# Designing a nanobody against a fungal ribosomal protein/NADH dehydrogenase domain-containing protein

A surface that mixes hydrocarbon side chains with acids and amides poses a double problem: a binder must cover the greasy parts without stranding polar groups away from water. The target here, a ribosomal protein/NADH dehydrogenase domain-containing protein from Glomeromycetes, offered such a surface across its helices and neighbouring loops. Nothing was measured: the structures were computed, and every judgement of binding was inferred from them.

Target sequence: MSKNIVKKIPISNLSRKIIDLRTGLGAVKLKPVVKKISLVYSVKNDNAGARYFKKENLPRIIYNNPGLPIEVSVLKEKGVKPTLTIEFDNSKDEIIDLTKKMSEDICIEFIQITDAKPAILI

Starting nanobody (VHH): QVQLVESGGGLVQAGGSLRLSCAASGSISSLKWMGWYRQAPGKQRDFLAVIFSNGSIYYADSVKGRFTISRDNAKNTAYLQMNSLKVEDTAVYYCAAGDRVSRSSPYWGQGTQVTVSS

Residues are numbered sequentially along each chain, not by an antibody scheme. In the starting model, the binder's W33 (CDR1), F47 (framework), V50 and F52 (CDR2) gathered around the target's helical I108, while its Y58 lay against a loop-rich patch nearby. Framework residues Y37 and R45 met the target's D105, and R103 in CDR3 paired with the target's E94 and E109.

A script chose the edits, all in the binder. Each mutant was made from the running best, initially the starting nanobody, and compared with it. Edits were carried forward only where stated.

## Mutant 1: S56Y and Y58L

With S56Y and Y58L, both in CDR2, the modelled interface deteriorated sharply. S56 had rested on the target's P118, and Y58 had covered target residues L25, V28, I111 and P118. The mutant could not be placed reliably, so its contacts were unknown. Leucine may have covered too little of this patch, or tyrosine may have crowded position 56.

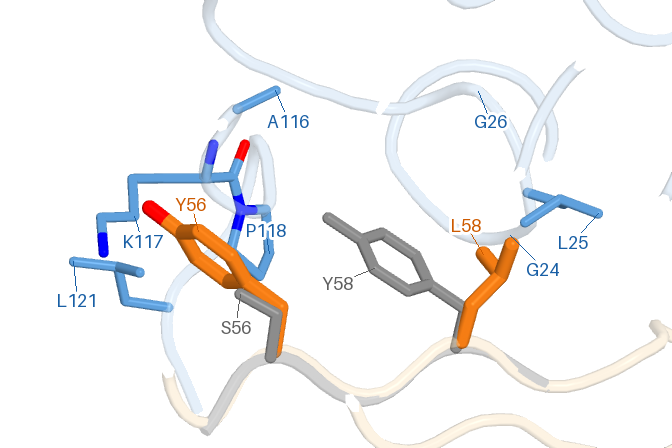
S56Y and Y58L laid onto the earlier pose near target L25 and P118, with old side chains gray, new ones orange and target residues blue. Dashes in these pictures mark polar contacts in a single prediction; the text follows the consensus of the predictions, so the two can differ.

## Mutant 2: V50F and Y59W

The CDR2 edits V50F and Y59W brought a large deterioration in the modelled interface. V50 had sat against the target's I108, whereas Y59 had only grazed target G24 and L25. No dependable pose emerged. Both edits added bulk, which could have been hard to accommodate at position 50, among the aromatic residues around I108.

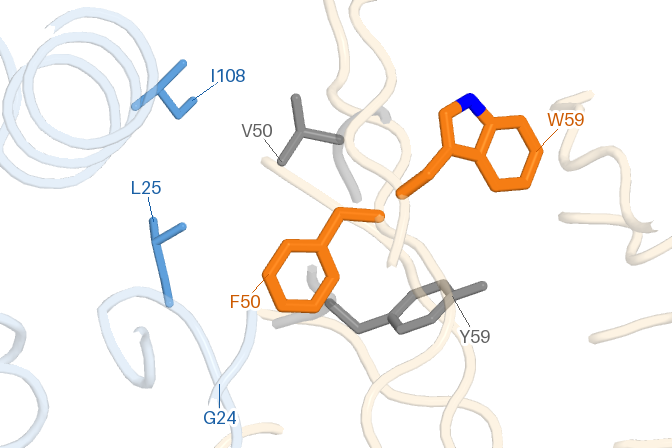
V50F and Y59W with target G24, L25 and I108.

## Mutant 3: S56H and R100Y

Combining S56H in CDR2 with R100Y in CDR3 made the modelled interface deteriorate severely. Rings replaced both the small serine on the target's P118 and a flexible arginine that had brushed the target's Q112. The binder's position became uncertain, and neither edit could be blamed separately.

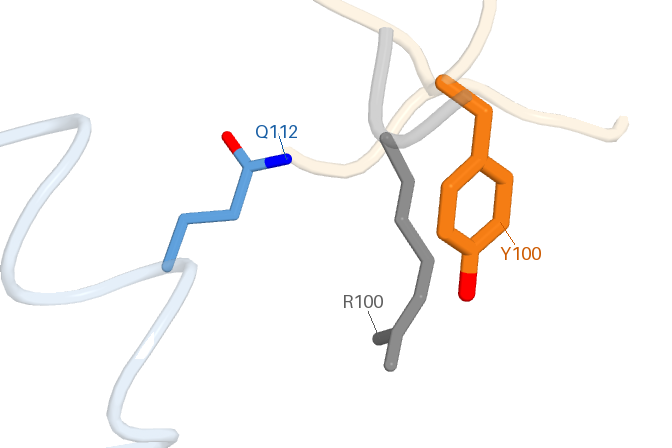
R100Y laid onto the earlier pose beside target Q112.

## Mutant 4: F52W and R103V

The mutant carrying F52W and R103V had a modelled interface that deteriorated greatly, with no trustworthy pose. F52 had lain against target I108, I111 and Q112, and R103 had formed salt bridges with target E94 and E109 while leaning on I113. Valine cannot pair with acids, and tryptophan needs more room than phenylalanine. Either could have mattered.

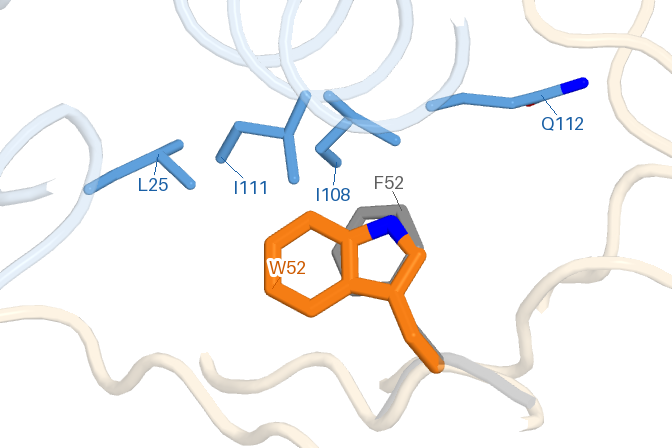
F52W laid onto the earlier pose among target L25, I108, I111 and Q112.

## Mutant 5: W33Y and R100Q

After W33Y and R100Q, the modelled interface was essentially unchanged, and the running best stayed in place. Y33 still covered the target's I108 and Q112, though it lacked tryptophan's hydrogen bond to Q112. Q100 touched Q112 as lightly as the arginine had. This suggested that aromatic packing at position 33 counted for more than that hydrogen bond.

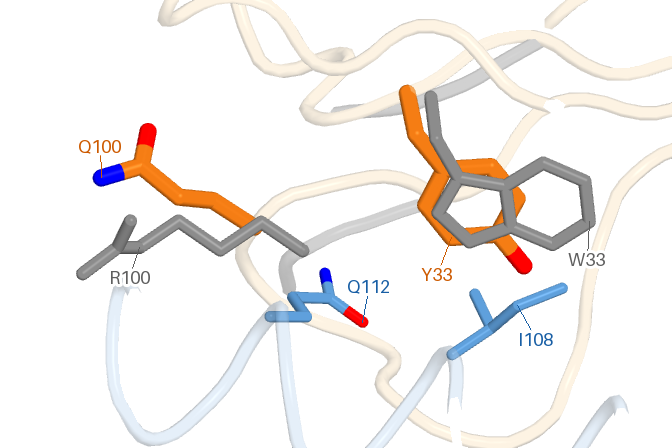
W33Y and R100Q with target I108 and Q112.

## Mutant 6: Y58R and Y59F

Y58R together with Y59F caused the modelled interface to deteriorate steeply, leaving no credible placement. Position 59 lost only a hydroxyl from a residue with little target contact. The likelier cause was position 58, where a flexible, charged chain replaced the ring that had covered the target's nonpolar L25, V28, I111 and P118.

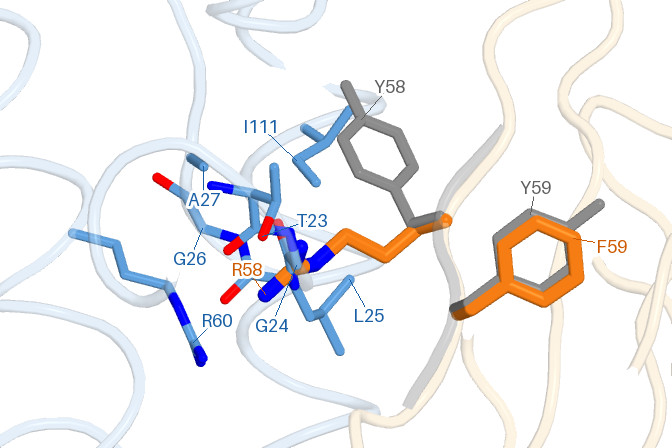
Y58R and Y59F laid onto the earlier pose near target G24, L25 and I111.

## Mutant 7: D99T and S104R

With the CDR3 edits D99T and S104R, the modelled interface improved greatly. D99 had scarcely reached the target's Q112, but T99 made a backbone hydrogen bond to it. Position 104 had no consistent target contact before or after, and the binder's N54 lost its hydrogen bond to target D115.

Removing an acid and adding a base may have suited a target face bearing E94, E109 and D115, although the edits' contributions could not be separated. Both were carried forward in the new running best.

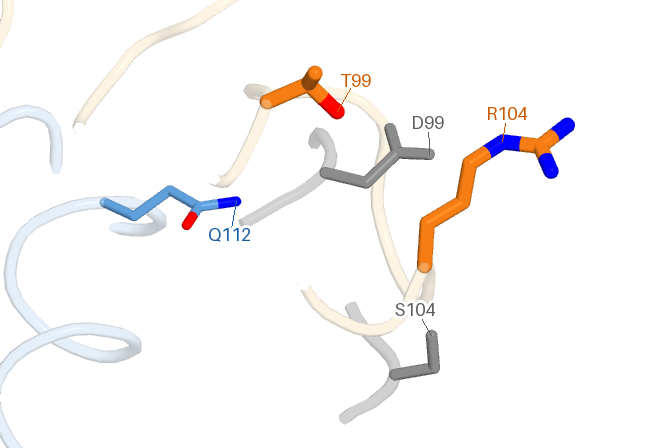
D99T and S104R with target Q112.

## Mutant 8: G98Q and T99D

The modelled interface deteriorated heavily when G98Q was paired with T99D, which restored the original aspartate. Q98, like the glycine, only skimmed the target's Q112. D99 no longer held the backbone hydrogen bond, and the binder's W33 stopped packing against Q112. This was consistent with a benefit from threonine, but replacing glycine could also have reshaped CDR3.

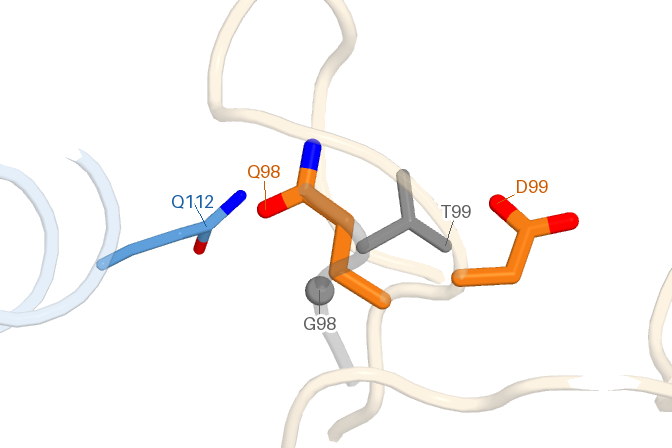
G98Q and T99D beside target Q112.

## Mutant 9: F52V and S56V

F52V and S56V produced a major deterioration of the modelled interface, and the pose was unresolved. F52 had spanned the target's I108 and I111, which the much shorter valine would struggle to do. At position 56, a branched hydrocarbon replaced the serine next to target P118, so crowding was also possible.

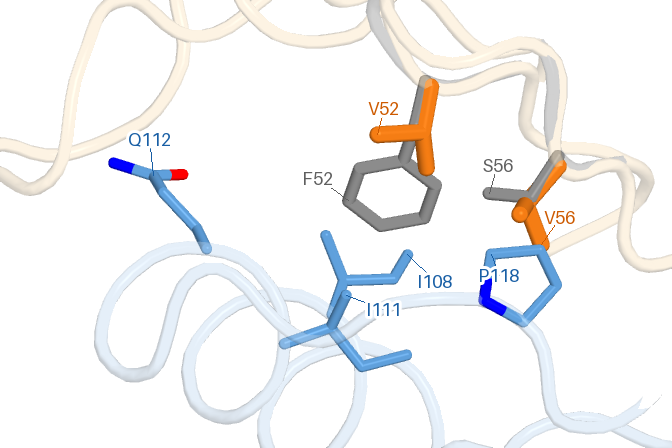
F52V and S56V laid onto the earlier pose near target I108, I111 and P118.

## Mutant 10: G98D and R103Q

Under G98D and R103Q the modelled interface deteriorated, though less drastically. D98 lost glycine's faint contact with the target's Q112. R103, which in this running best only grazed target E94, became a glutamine grazing E109. The binder's D61 also ceased to sit close to the like-charged target D20, which should have helped. These contacts explained little, but making CDR3 more negative near an acidic surface was a plausible cost.

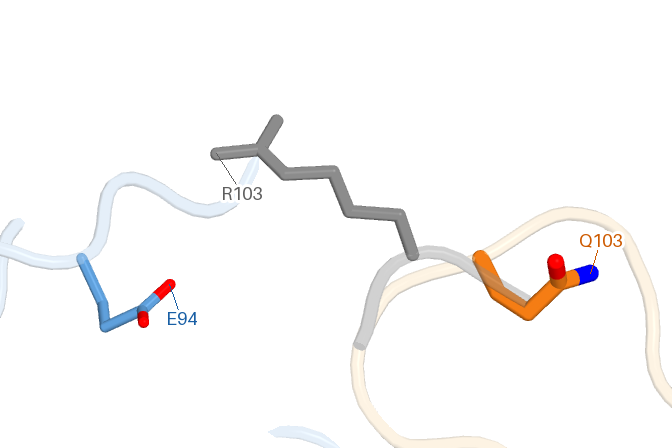
R103Q with target E94.

## Mutant 11: F52L and G98I

For F52L with G98I, the modelled interface deteriorated badly and no pose could be trusted. Leucine preserved the nonpolar character of position 52 but gave up the flat face that had met target I108 and I111. Isoleucine also put a bulky branch where glycine had lain near target Q112, possibly constraining CDR3.

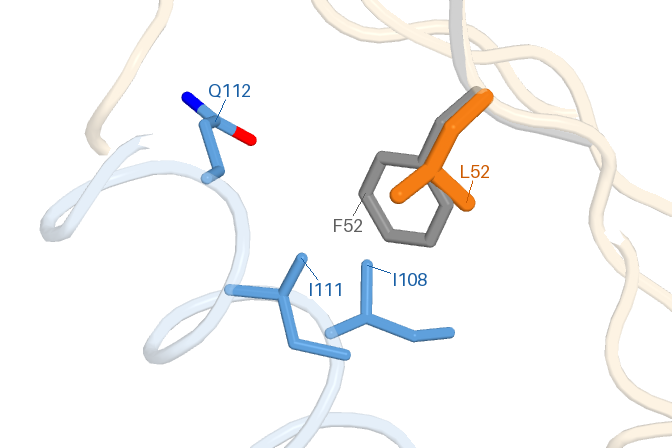
F52L laid onto the earlier pose with target I108, I111 and Q112.

## Mutant 12: F52Y and R100Y

Introducing tyrosines through F52Y and R100Y led the modelled interface to deteriorate sharply, without a reliable placement. A hydroxyl is costly to bury against hydrocarbons such as the target's I108 and I111, which F52 had covered. However, R100Y, near target Q112, had also been present in mutant 3 and could have contributed to both results.

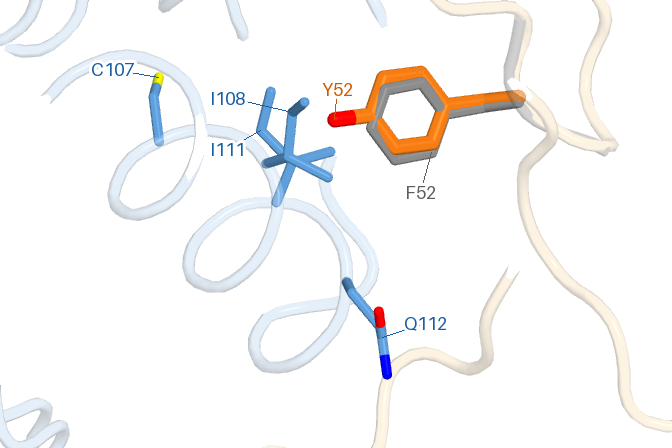
F52Y laid onto the earlier pose near target C107, I108, I111 and Q112.

## Mutant 13: F52L and N54L

A large deterioration of the modelled interface followed F52L and N54L. In the running best, N54 had hydrogen-bonded to the backbone of the target's A116, a bond that a leucine side chain cannot make. The ring over target I108 and I111 was removed as well. With the pose undetermined, the two losses could not be weighed.

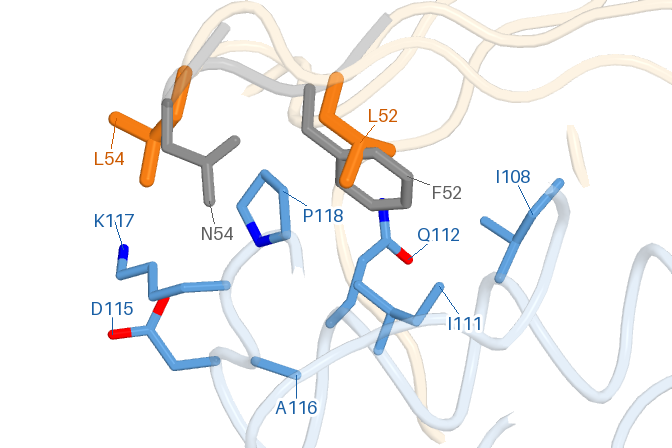
F52L and N54L near target I108, I111, D115 and A116.

## Mutant 14: Y58L and G98D

When Y58L accompanied G98D, the modelled interface deteriorated severely, and the binder had no convincing position. Y58 had been packing against target G24, L25 and I111, while G98 had just reached target Q112. G98D had appeared in the milder decline of mutant 10, which cast suspicion on losing the ring at position 58.

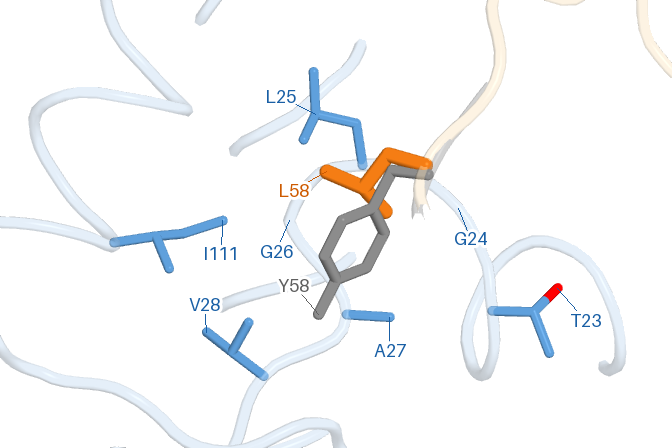
Y58L laid onto the earlier pose near target G24, L25, V28 and I111.

## Mutant 15: V50G and R100P

V50G and R100P left a greatly deteriorated modelled interface with no dependable pose. Glycine removed the side chain that had met the target's I108, probably opening a gap. R100 had made little contact with target Q112, but proline restricts the backbone and might have bent CDR3.

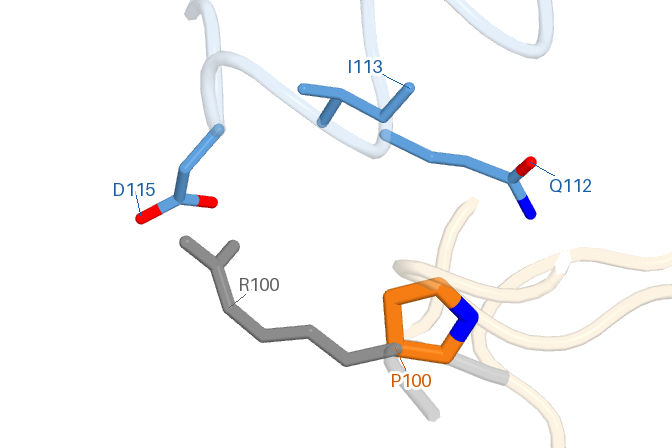
R100P with target Q112, I113 and D115.

## Mutant 16: Y58L and R100Y

The pairing of Y58L and R100Y made the modelled interface deteriorate steeply, and the placement was again uncertain. Leucine replaced the ring on target G24, L25 and I111, and tyrosine replaced the arginine skirting target Q112. Each edit had now accompanied large declines with different partners, making both suspect without isolating either.

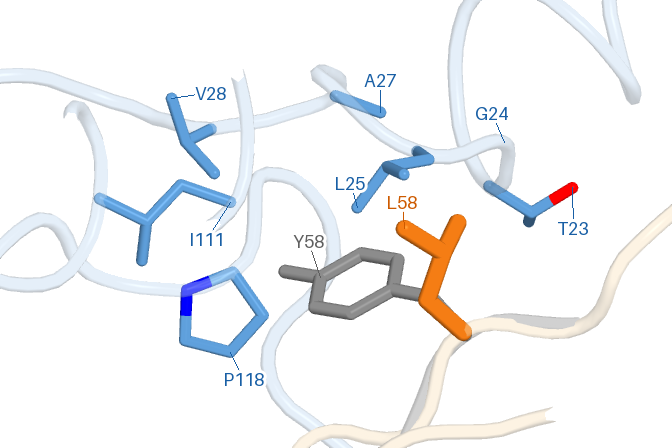
Y58L laid onto the earlier pose near target G24, L25, I111 and P118.

## Mutant 17: S56G and Y58F

Following S56G and Y58F, the modelled interface improved by a wide margin. G56 only brushed the target's P118, on which serine had packed. F58 kept tyrosine's contacts with target G24 and L25, gave up I111, and gained A27, V28 and P118.

Dropping the hydroxyl presumably let the ring settle into these nonpolar loops, and glycine may have cleared room beside P118. Neither edit was tested alone, and both were carried forward in the new running best.

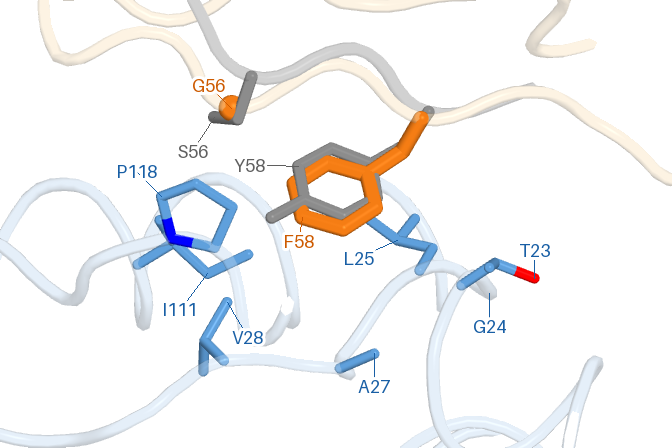
S56G and Y58F with target G24, L25, A27, V28 and P118.

## Mutant 18: R103F and R104Y

With R103F and R104Y in CDR3, the modelled interface deteriorated heavily and no reliable pose remained. In the running best, R103 had formed a salt bridge with target E94 and lain against I113, while R104 had grazed target E109. Aromatic rings could offer packing but no positive charge for these acids, a likely reason for the decline.

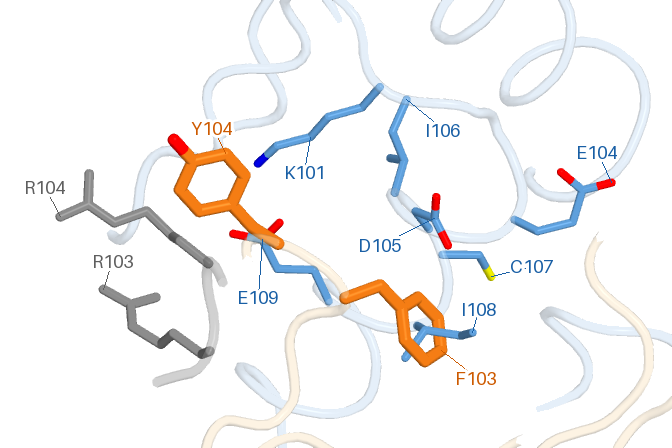
R103F and R104Y laid onto the earlier pose near target E104, D105, I108 and E109.

## Mutant 19: V50W and F52I

V50W combined with F52I gave a far-reaching deterioration of the modelled interface, and the binder adopted a different pose. W50 left the target's I108 for G24, V28 and P118. I52 kept I108 but exchanged target I111 for L25. Reversing the small and large side chains apparently disrupted their fit around the helix, and the new contacts did not compensate.

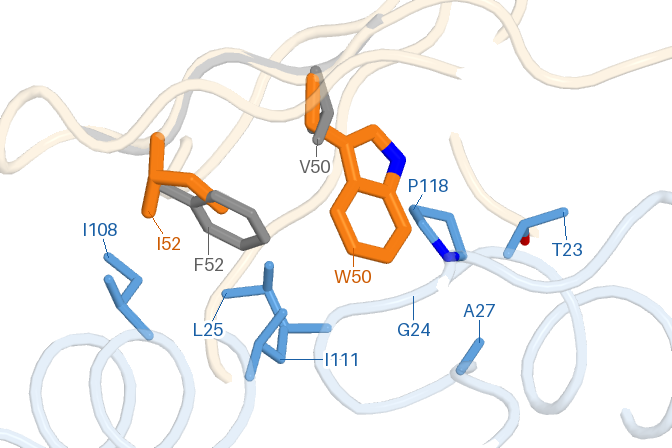
V50W and F52I, with the old binder laid onto the new pose, near target G24, L25, I108 and P118.

## The overall best design

Mutant 17 was the overall best, carrying S56G, Y58F, D99T and S104R. Its modelled interface was confidently predicted and greatly improved over the start.

Final sequence: QVQLVESGGGLVQAGGSLRLSCAASGSISSLKWMGWYRQAPGKQRDFLAVIFSNGGIFYADSVKGRFTISRDNAKNTAYLQMNSLKVEDTAVYYCAAGTRVSRRSPYWGQGTQVTVSS

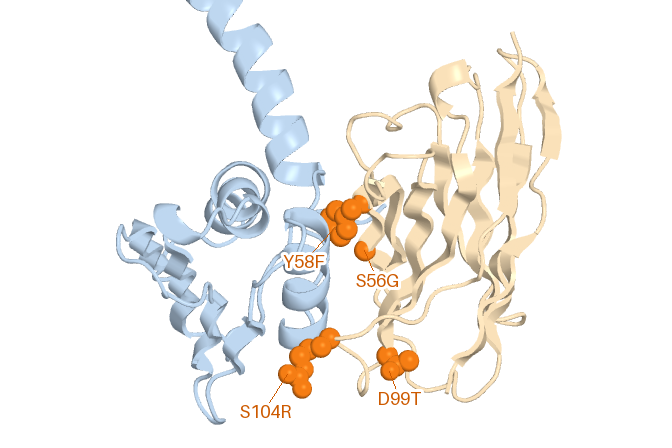
The whole final complex, with the target pale blue, the binder pale orange and side chains that differ from the start shown as orange spheres.

## What this target wants from a binder

The predictions favored a closely fitted nonpolar core around the target's I108, built from binder W33, F47, V50 and F52. Position 33 accepted tyrosine, but every mutant altering V50 or F52 fared much worse. Over the target's G24, L25, A27, V28 and P118, they favored phenylalanine at binder position 58 together with glycine at 56.

Around this core, the models favored threonine at 99, with its backbone hydrogen bond to target Q112, and arginines at 103 and 104 near the target's acids, with R103 pairing with E94. The best model also had binder K32 paired with target D115, and hydrogen bonds from binder Y37, N54 and K64 to target D105, the A116 backbone and T23, respectively. Binder D61 remained near target D20, a possible repulsion that no edit addressed directly.

The predictions argued against resizing positions 50 and 52, enlarging 56 or 98, removing the ring at 58, placing tyrosine or proline at 100, and making CDR3 more acidic. Because every edit came with a partner, these preferences were inferences from combinations.